The target was an AlpA family transcriptional regulator from Leptospira.

Target sequence: MNALATKTSKIKLSSHIRKLFYSPKEFGRILGKSEKTILRWDERGDFPFPRYDFGERSSGWLISDVEKWLNSRASKKDKT

Starting antibody Fv, numbered sequentially along each chain: VH: EVQLVESGGGLVQPGGSLRLSCAASGFKSPIPFMHWVRQAPGKGLEWVAKINSSLGKKYYADSVKGRFTISADTSKNTAYLQMNSLRAEDTAVYYCSRPDLLLTPTSLHYWGQGTLVTVSS VL: DIQMTQSPSSLSASVGDRVTITCRASQDIDDDLAWYQQKPGKAPKLLIYSTDNLASGVPSRFSGSRSGTDFTLTISSLQPEDFATYYCQQSDDGGLWTFGQGTKVEIK

This is the structural model for those sequences.
């Protein structure tokens, strides 16, 4: 029972931690843009949230930051 | 209603300093992006500076780099342009402006009324 | 720095005419180009963003297009309220922005 519970908990935690970030490719898919375009937009300061570098050419944006930003874009308040 | 109001313009001698303010109102949250654009009398638009206050990133036109400093106070929804070592060619109407976050950060959807800076002996 | 060259510097046209204004970027700027209208004594107003997207409240007689580094603003049927100065603006120079020098449109 302990081994199975430990394995299940470890798998869930690992999946949850890994899904905290969008890669440049994933963020590009959300916006309908290429990975190269997303990285270029980040370098010129176009996003209101930071990009995180994980080393080994791995980087991304917090899913919570992106979703908060997308939800504010869905608001009609700024359009009026 | 979203509104941008510039203030702090006036007459100043060459070599002098002036600080412009851009007060934003009607926003739900702090404004991460703000720009300054100027227009000399009878001339075209000239982009001056921008700030991404979420990241602390600042960008300047070559014509003002080293003399002007853009900043923001997110608690007051206000951006600033500190102008030092002013020259006659800095005489212009100064607009603050910002993107619509719902559309794109690459164009200026909201504009203030402008504030006049005159640099003259 | 990327330069934006507008042509013509000015033009005169009659109500109902098709008007085109061209803006050339000195290097590739992708589709990161906007068009603005400015009337005397007023702040600029955004017309077109990202090459060909009409801003909210802008009449459908305005349109934008691109061929390489050449960008075009078109007014399909000029109206009396369209006399103004028009500016293009690029936003793909490592965070630096540039306006074109402007095109003054006068109604005959």
């Amino acid at each position: 029972m302990n081994a199975l519970a430990t394995k299940t908990s470890k798998i869930k935690l690992s999946s949850h931690i890994r899904k905290l970030f969008y890669s440049p490719k994933e963020f590009g898919r959300i916006l309908g843009k290429s990975e190269k375009t997303i990285l270029r937009w980040d370098e010129r300061g176009d996003f209101p949230f930071p990009r995180y570098d994980f080393g080994e050419r791995s980087s991304g944006w917090l899913i919570s930051d992106v979703e908060k930003w997308l939800n504010s874009r869905a608001s009609k308040k700024d359009k009026t | 209603e979203v509104q941008l109001v510039e203030s702090g313009g006036g007459l100043v001698q060459p070599g002098g300093s002036l600080r412009l303010s851009c007060a934003a109102s009607g926003f739900k949250s702090p404004i991460p992006f703000m720009h300054w654009v100027r227009q000399a009398p009878g001339k075209g638009l000239e982009w001056v500076a921008k700030i991404n206050s979420s990241l602390g990133k600042k960008y300047y036109a070559d014509s003002v780099k080293g003399r002007f400093t853009i900043s923001a106070d997110t608690s007051k929804n206000t951006a600033y342009l500190q102008m030092n070592s002013l020259r006659a060619e800095d005489t212009a109407v100064y607009y603050c402006s910002r993107p619509d976050l719902l559309l794109t950060p690459t164009s200026l959807h909201y504009w203030g009324q402008g504030t006049l800076v005159t640099v003259s002996s | 720095d990327i330069q934006m060259t507008q042509s013509p510097s000015s033009l005169s046209a009659s109500v109902g005419d098709r008007v085109t204004i061209t803006c050339r970027a000195s290097q590739d700027i992708d589709d990161d180009l906007a068009w603005y209208q400015q009337k005397p004594g007023k702040a600029p107003k955004l017309l077109i963003y990202s090459t060909d997207n009409l801003a909210s409240g802008v009449p459908s007689r305005f349109s934008g297009s691109r061929s390489g580094t050449d960008f075009t603003l078109t007014i399909s049927s000029l109206q009396p309220e369209d006399f103004a100065t028009y500016y293009c603006q690029q936003s793909d120079d490592g965070g630096l922005w540039t306006f074109g020098q402007g095109t003054k449109v006068e109604i005959k």

Nothing was measured in the lab: all structures were computed, and each effect was judged from the predicted interface.

Step 1 made two changes in CDR-H1 of the heavy chain, H:I31Y and H:P32F. H:I31 had no consistent target contact, while H:P32 rested against target P48. The variant ranked better and became the parent sequence. H:Y31 now lay against target P48 and W69, and H:F32 made no lasting contact. The tyrosine ring probably suited these two nonpolar rings, although neither change was tested alone.

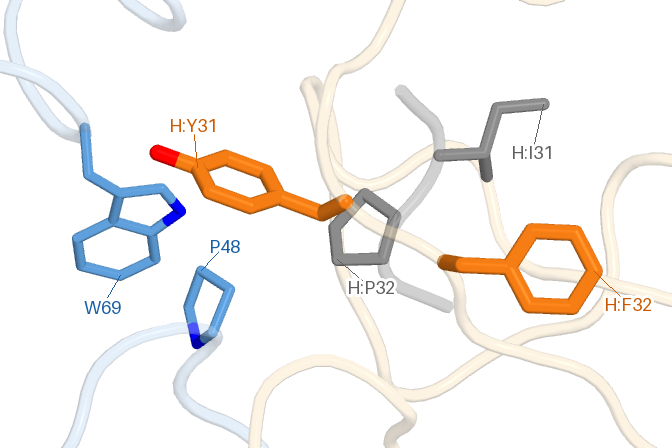
H:I31Y and H:P32F beside target P48 and W69, with old side chains in gray, new ones in orange and target residues in blue. Here and below, any dashes link polar atoms that lie close in one sampled model; the text counts only contacts that most of the models share.

Step 2 combined H:F33N with H:L101D in CDR-H3. H:F33 had sat against target D46 and P48, whereas H:L101 only grazed target W69 and R73. Predicted binding was far weaker, and the pair was dropped. The variant could not be placed reliably on the target, so no new contacts could be read. Losing the aromatic cover over the target loop was one possible cause, and the added charge was another.

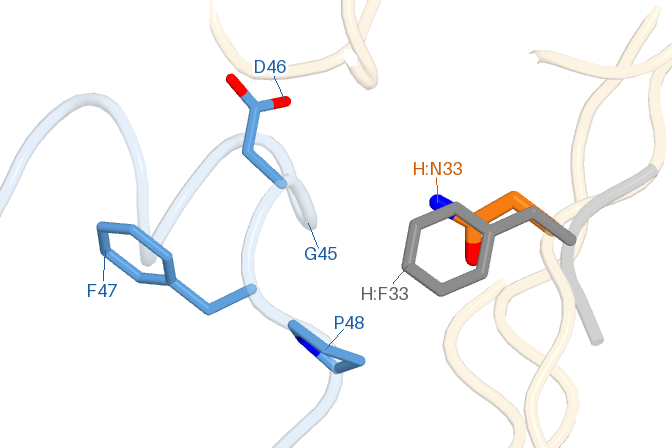
H:F33N with target G45, D46, F47 and P48.

Step 3 tested H:Y59I in CDR-H2. The tyrosine had hydrogen-bonded to the backbone of target E43 and G45 while lying against R44 and G45. This single change was predicted to be strongly deleterious and was not kept. No dependable binding mode emerged. Isoleucine lacks both the hydroxyl and the flat ring, so it probably could neither reach the exposed backbone nor cover it.

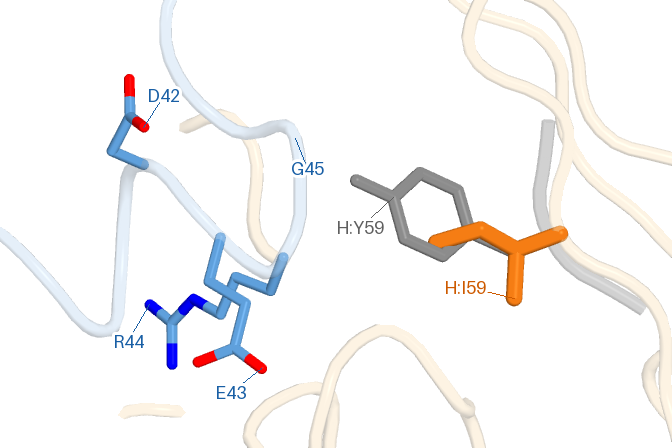
H:Y59I with target D42, E43, R44 and G45.

In step 4, H:F33N was paired with H:P105L in CDR-H3. Both original residues had touched target D46, and H:F33 also met P48. The variant ranked far worse, leaving the parent sequence in place. Its position on the target was too uncertain to interpret. H:F33N was now common to two large losses, though replacing the proline could also have altered the shape of CDR-H3.

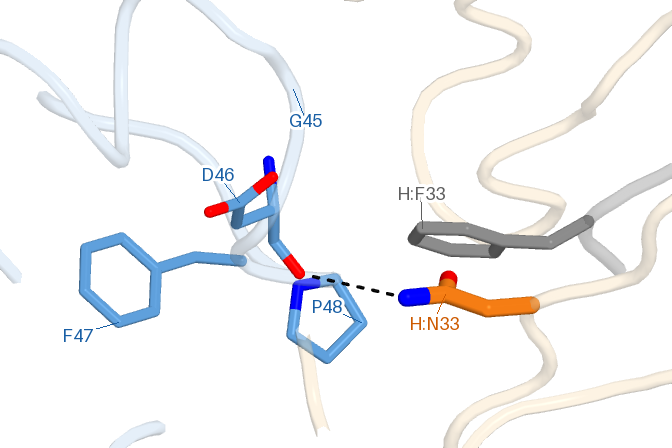
H:F33N alongside the target loop residues G45, D46, F47 and P48.

Step 5 introduced L:D92Y in CDR-L3 of the light chain. The aspartate had leaned on target R40 and formed salt bridges with R40 and R44. The change was predicted to weaken binding and was discarded. L:Y92 still touched R40 and made a backbone hydrogen bond to it. Elsewhere, H:T106 met target W41, and new salt bridges joined L:D31 to target K33 and L:D93 to R44. However, R44 lost its salt bridge with L:D32 and its backbone hydrogen bond with L:S91. The new contacts apparently did not make up for the original acidic cluster around the arginines.

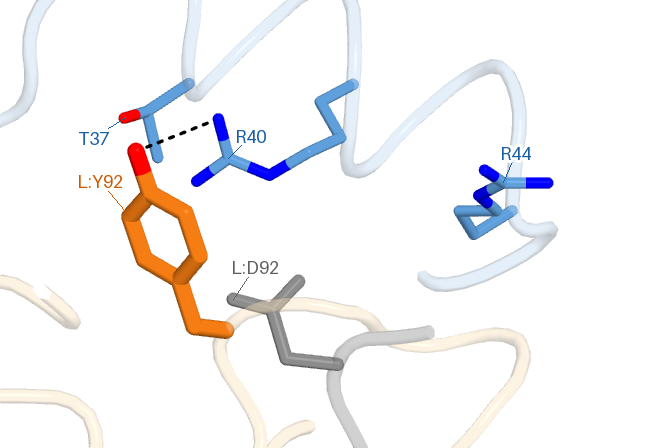
L:D92Y with target T37, R40 and R44.

Step 6 brought together H:F33T and H:T106N. H:F33 had covered target D46 and P48, and H:T106 in CDR-H3 had only brushed target R44 and D46. Predicted binding was much weaker, and neither change was retained. There was no trustworthy complex to inspect. Another small polar replacement for H:F33 suggested a need for its ring, but the accompanying change could not be excluded.

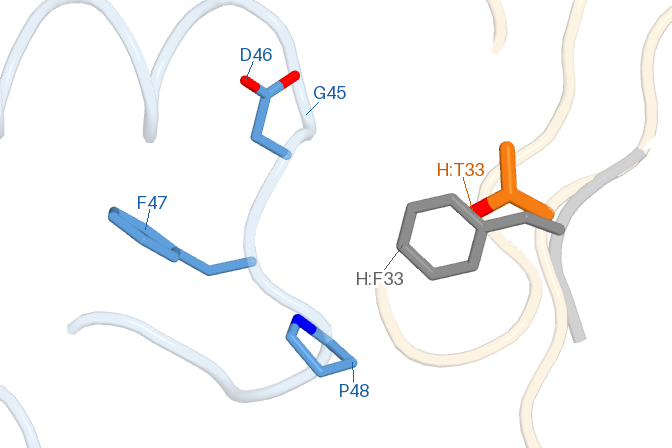
H:F33T with target G45, D46, F47 and P48.

Step 7 made L:S91N in CDR-L3, where the serine had formed a backbone hydrogen bond to target R44. It ranked worse than the parent sequence and was set aside. L:N91 kept the same bond, so the contacts did not explain the loss. The larger side chain may have fitted less comfortably near the arginine.

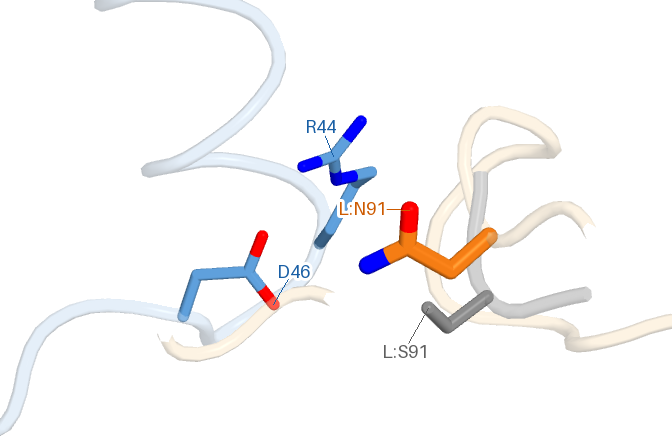
L:S91N with target R44 and D46.

Step 8 applied H:L101D alone, replacing the leucine that had made marginal contact with target W69 and R73. The change was predicted to be beneficial and entered the parent sequence. H:D101 made only light contact with target R73 and K76, without a salt bridge. An acid plausibly suited this positively charged edge better than a loosely engaged leucine. The result also pointed to H:F33N as the likely source of the loss in step 2.

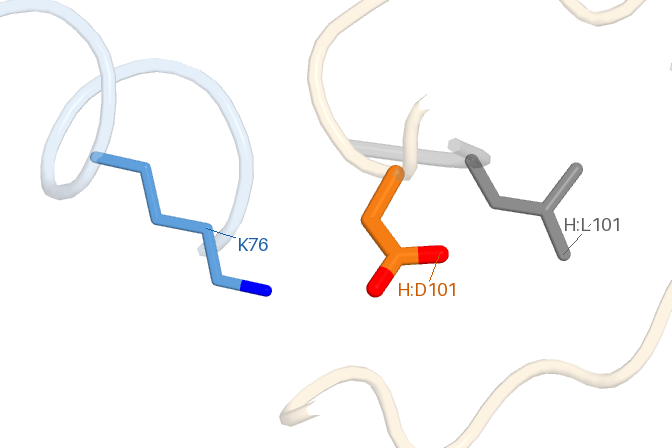
H:L101D with target K76.

Step 9 combined H:Y59R and L:D92A. H:Y59 had hydrogen-bonded to the target backbone at E43 and G45, and L:D92 had paired with target R40 and R44. Together the changes were predicted to weaken binding severely, and both were dropped. No reliable arrangement of the complex was found. The pair removed an acid and added a positive charge near the target arginines, which was probably unfavorable, but the two effects could not be separated.

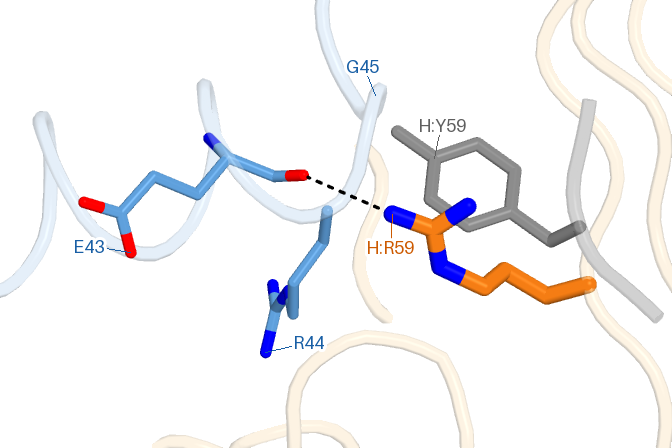
H:Y59R with target E43, R44 and G45.

Step 10 tested H:F33H with L:S91Y. The phenylalanine had contacted target D46 and P48, and the serine had made its backbone hydrogen bond to target R44. This variant ranked far worse and was not carried forward. Its contacts could not be assigned with confidence. Histidine offers a smaller, more polar ring than phenylalanine, and tyrosine is much bulkier than serine, so either might have disturbed the fit.

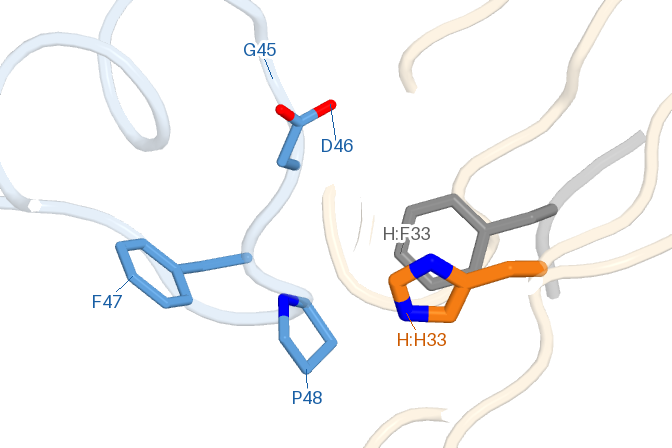
H:F33H with target G45, D46, F47 and P48.

In step 11, the changes were L:D30S in CDR-L1 and L:G95E in CDR-L3. L:D30 had formed a salt bridge with target R40, while L:G95 had scarcely reached target R44. The combination was predicted to be highly deleterious, so the parent sequence stood. The binding geometry was left unresolved. Although net charge was preserved, the new acid may have been poorly placed to replace the old one, or the loop may have needed glycine's small size and flexibility.

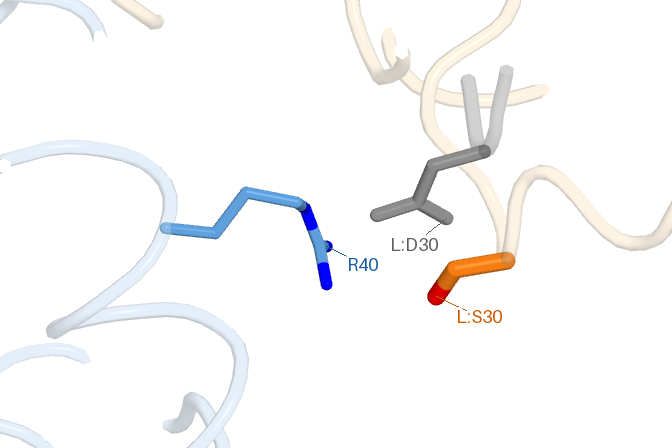
L:D30S with target R40.

Step 12 introduced H:Y31R and H:P105D. H:Y31 had rested on target P48 and W69, and H:P105 on target D46. Predicted binding was far weaker, and the changes were rejected. No credible placement was available to show why. An aspartate beside D46 could have been repelled, and arginine may have matched the nonpolar rings less well than tyrosine.

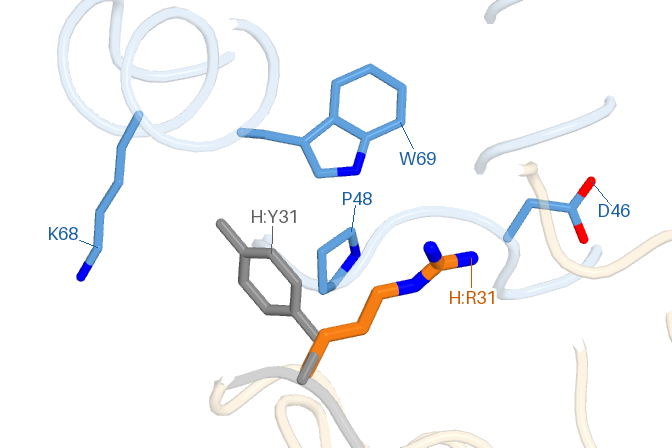
H:Y31R with target D46, P48, K68 and W69.

Step 13 made H:D100G and H:L102T in CDR-H3. H:D100 had no persistent target contact, while H:L102 lay against target R73 and K76. The pair was predicted to strengthen binding and gave the new parent sequence. H:G100 still had no regular partner, but H:T102 made a backbone hydrogen bond to R73. In addition, H:L103 settled against target W41 and H:T104 against D46. The loop seemed to have reseated itself, perhaps helped by glycine's flexibility, though neither change could be credited alone.

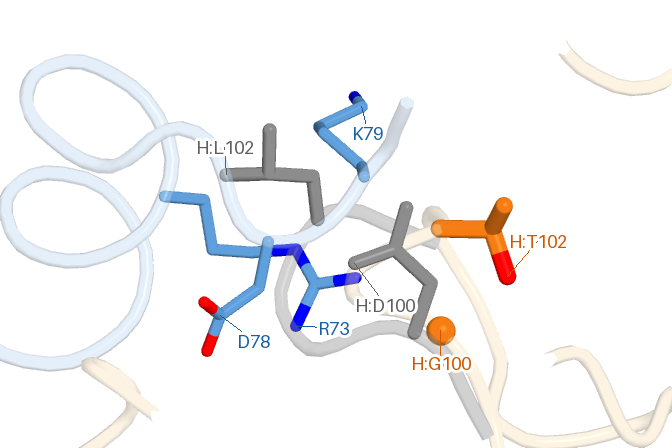
H:L102T and H:D100G with target R73, D78 and K79.

Step 15's numbering aside, step 14 tested H:F33M alone, replacing the ring that sat against target D46 and P48. It ranked far worse and was discarded. The modelled complex was too uncertain to yield contacts. Since methionine is also nonpolar, hydrophobicity alone appeared insufficient. A need for a flat, rigid, nonpolar ring would also fit the asparagine, threonine and histidine variants.

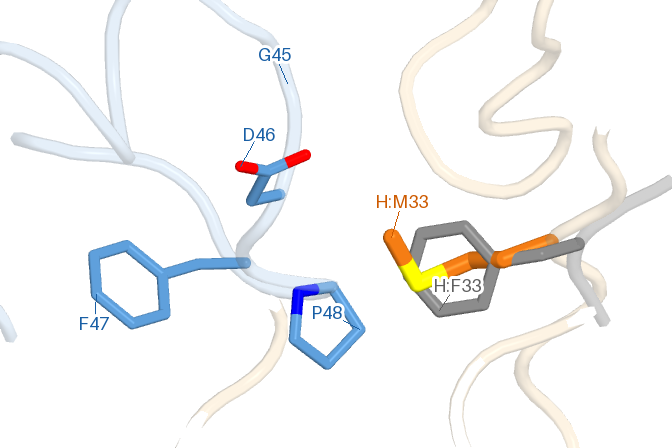
H:F33M with target G45, D46, F47 and P48.

Step 15 paired H:L55T in CDR-H2 with H:G100N. H:L55 had spanned target P48, F49 and P50, and H:G100 had no stable contact. The pair was predicted to be about neutral, and the parent sequence was kept. H:T55 touched only F49, H:N100 grazed target D78, and H:K57 gained a salt bridge with target D42. Contacts of H:P30, H:L103 and H:T104 with target S72, W41 and D46, respectively, were lost. The new charge pair may have offset the reduced packing.

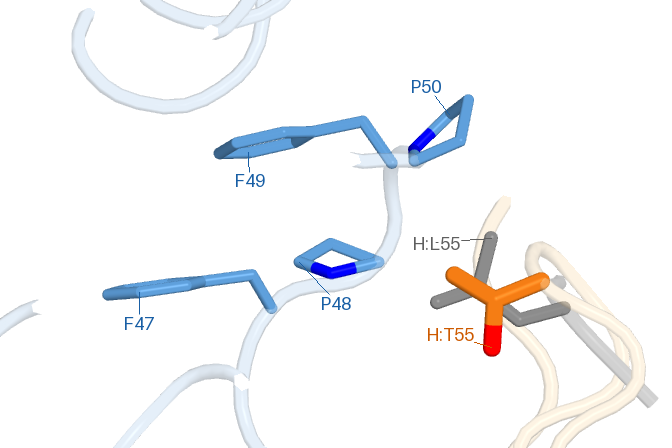
H:L55T with target F47, P48, F49 and P50.

The best design came from step 13 and carried H:I31Y, H:P32F, H:D100G, H:L101D and H:L102T. It ranked far better than the start, and its interface was predicted with moderate confidence.

Final sequence: VH: EVQLVESGGGLVQPGGSLRLSCAASGFKSPYFFMHWVRQAPGKGLEWVAKINSSLGKKYYADSVKGRFTISADTSKNTAYLQMNSLRAEDTAVYYCSRPGDTLTPTSLHYWGQGTLVTVSS VL: DIQMTQSPSSLSASVGDRVTITCRASQDIDDDLAWYQQKPGKAPKLLIYSTDNLASGVPSRFSGSRSGTDFTLTISSLQPEDFATYYCQQSDDGGLWTFGQGTKVEIK

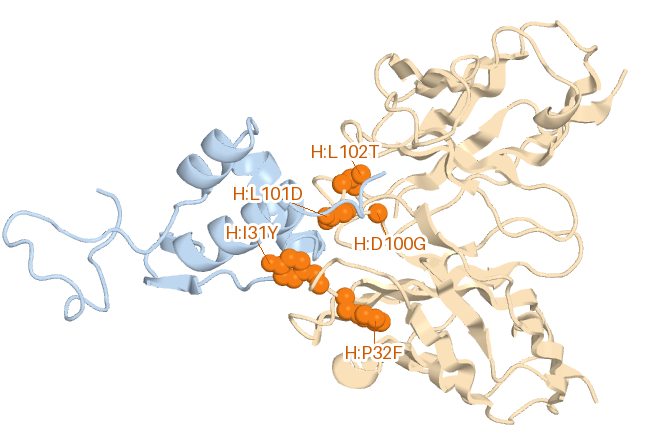
The final complex, with the target in pale blue, the binder in pale orange and side chains that differ from the start as orange spheres.

The predictions favored aromatic side chains along target residues E43 to P48. The clearest cases were H:F33 against D46 and P48, and H:Y59 against the backbone of E43 and G45, since a single replacement of either sharply weakened predicted binding. H:Y31 extended this cover to target W69, although it was only ever changed alongside another residue. H:K50 and H:N52 also hydrogen-bonded to the target backbone but were never varied. H:L55 appeared more tolerant, on the evidence of one paired change.

Around target R40 and R44, the predictions favored keeping the acidic cluster of L:D30, L:D32 and L:D92, with the direct evidence strongest for L:D92, and a small residue at L:91. Near target R73 and K76, they favored an acid at H:101 and the combination of H:G100 with H:T102. The changes to avoid on this evidence were smaller or more flexible replacements for H:F33 and H:Y59, added bulk at L:91, and removal of the acids facing the target's arginines.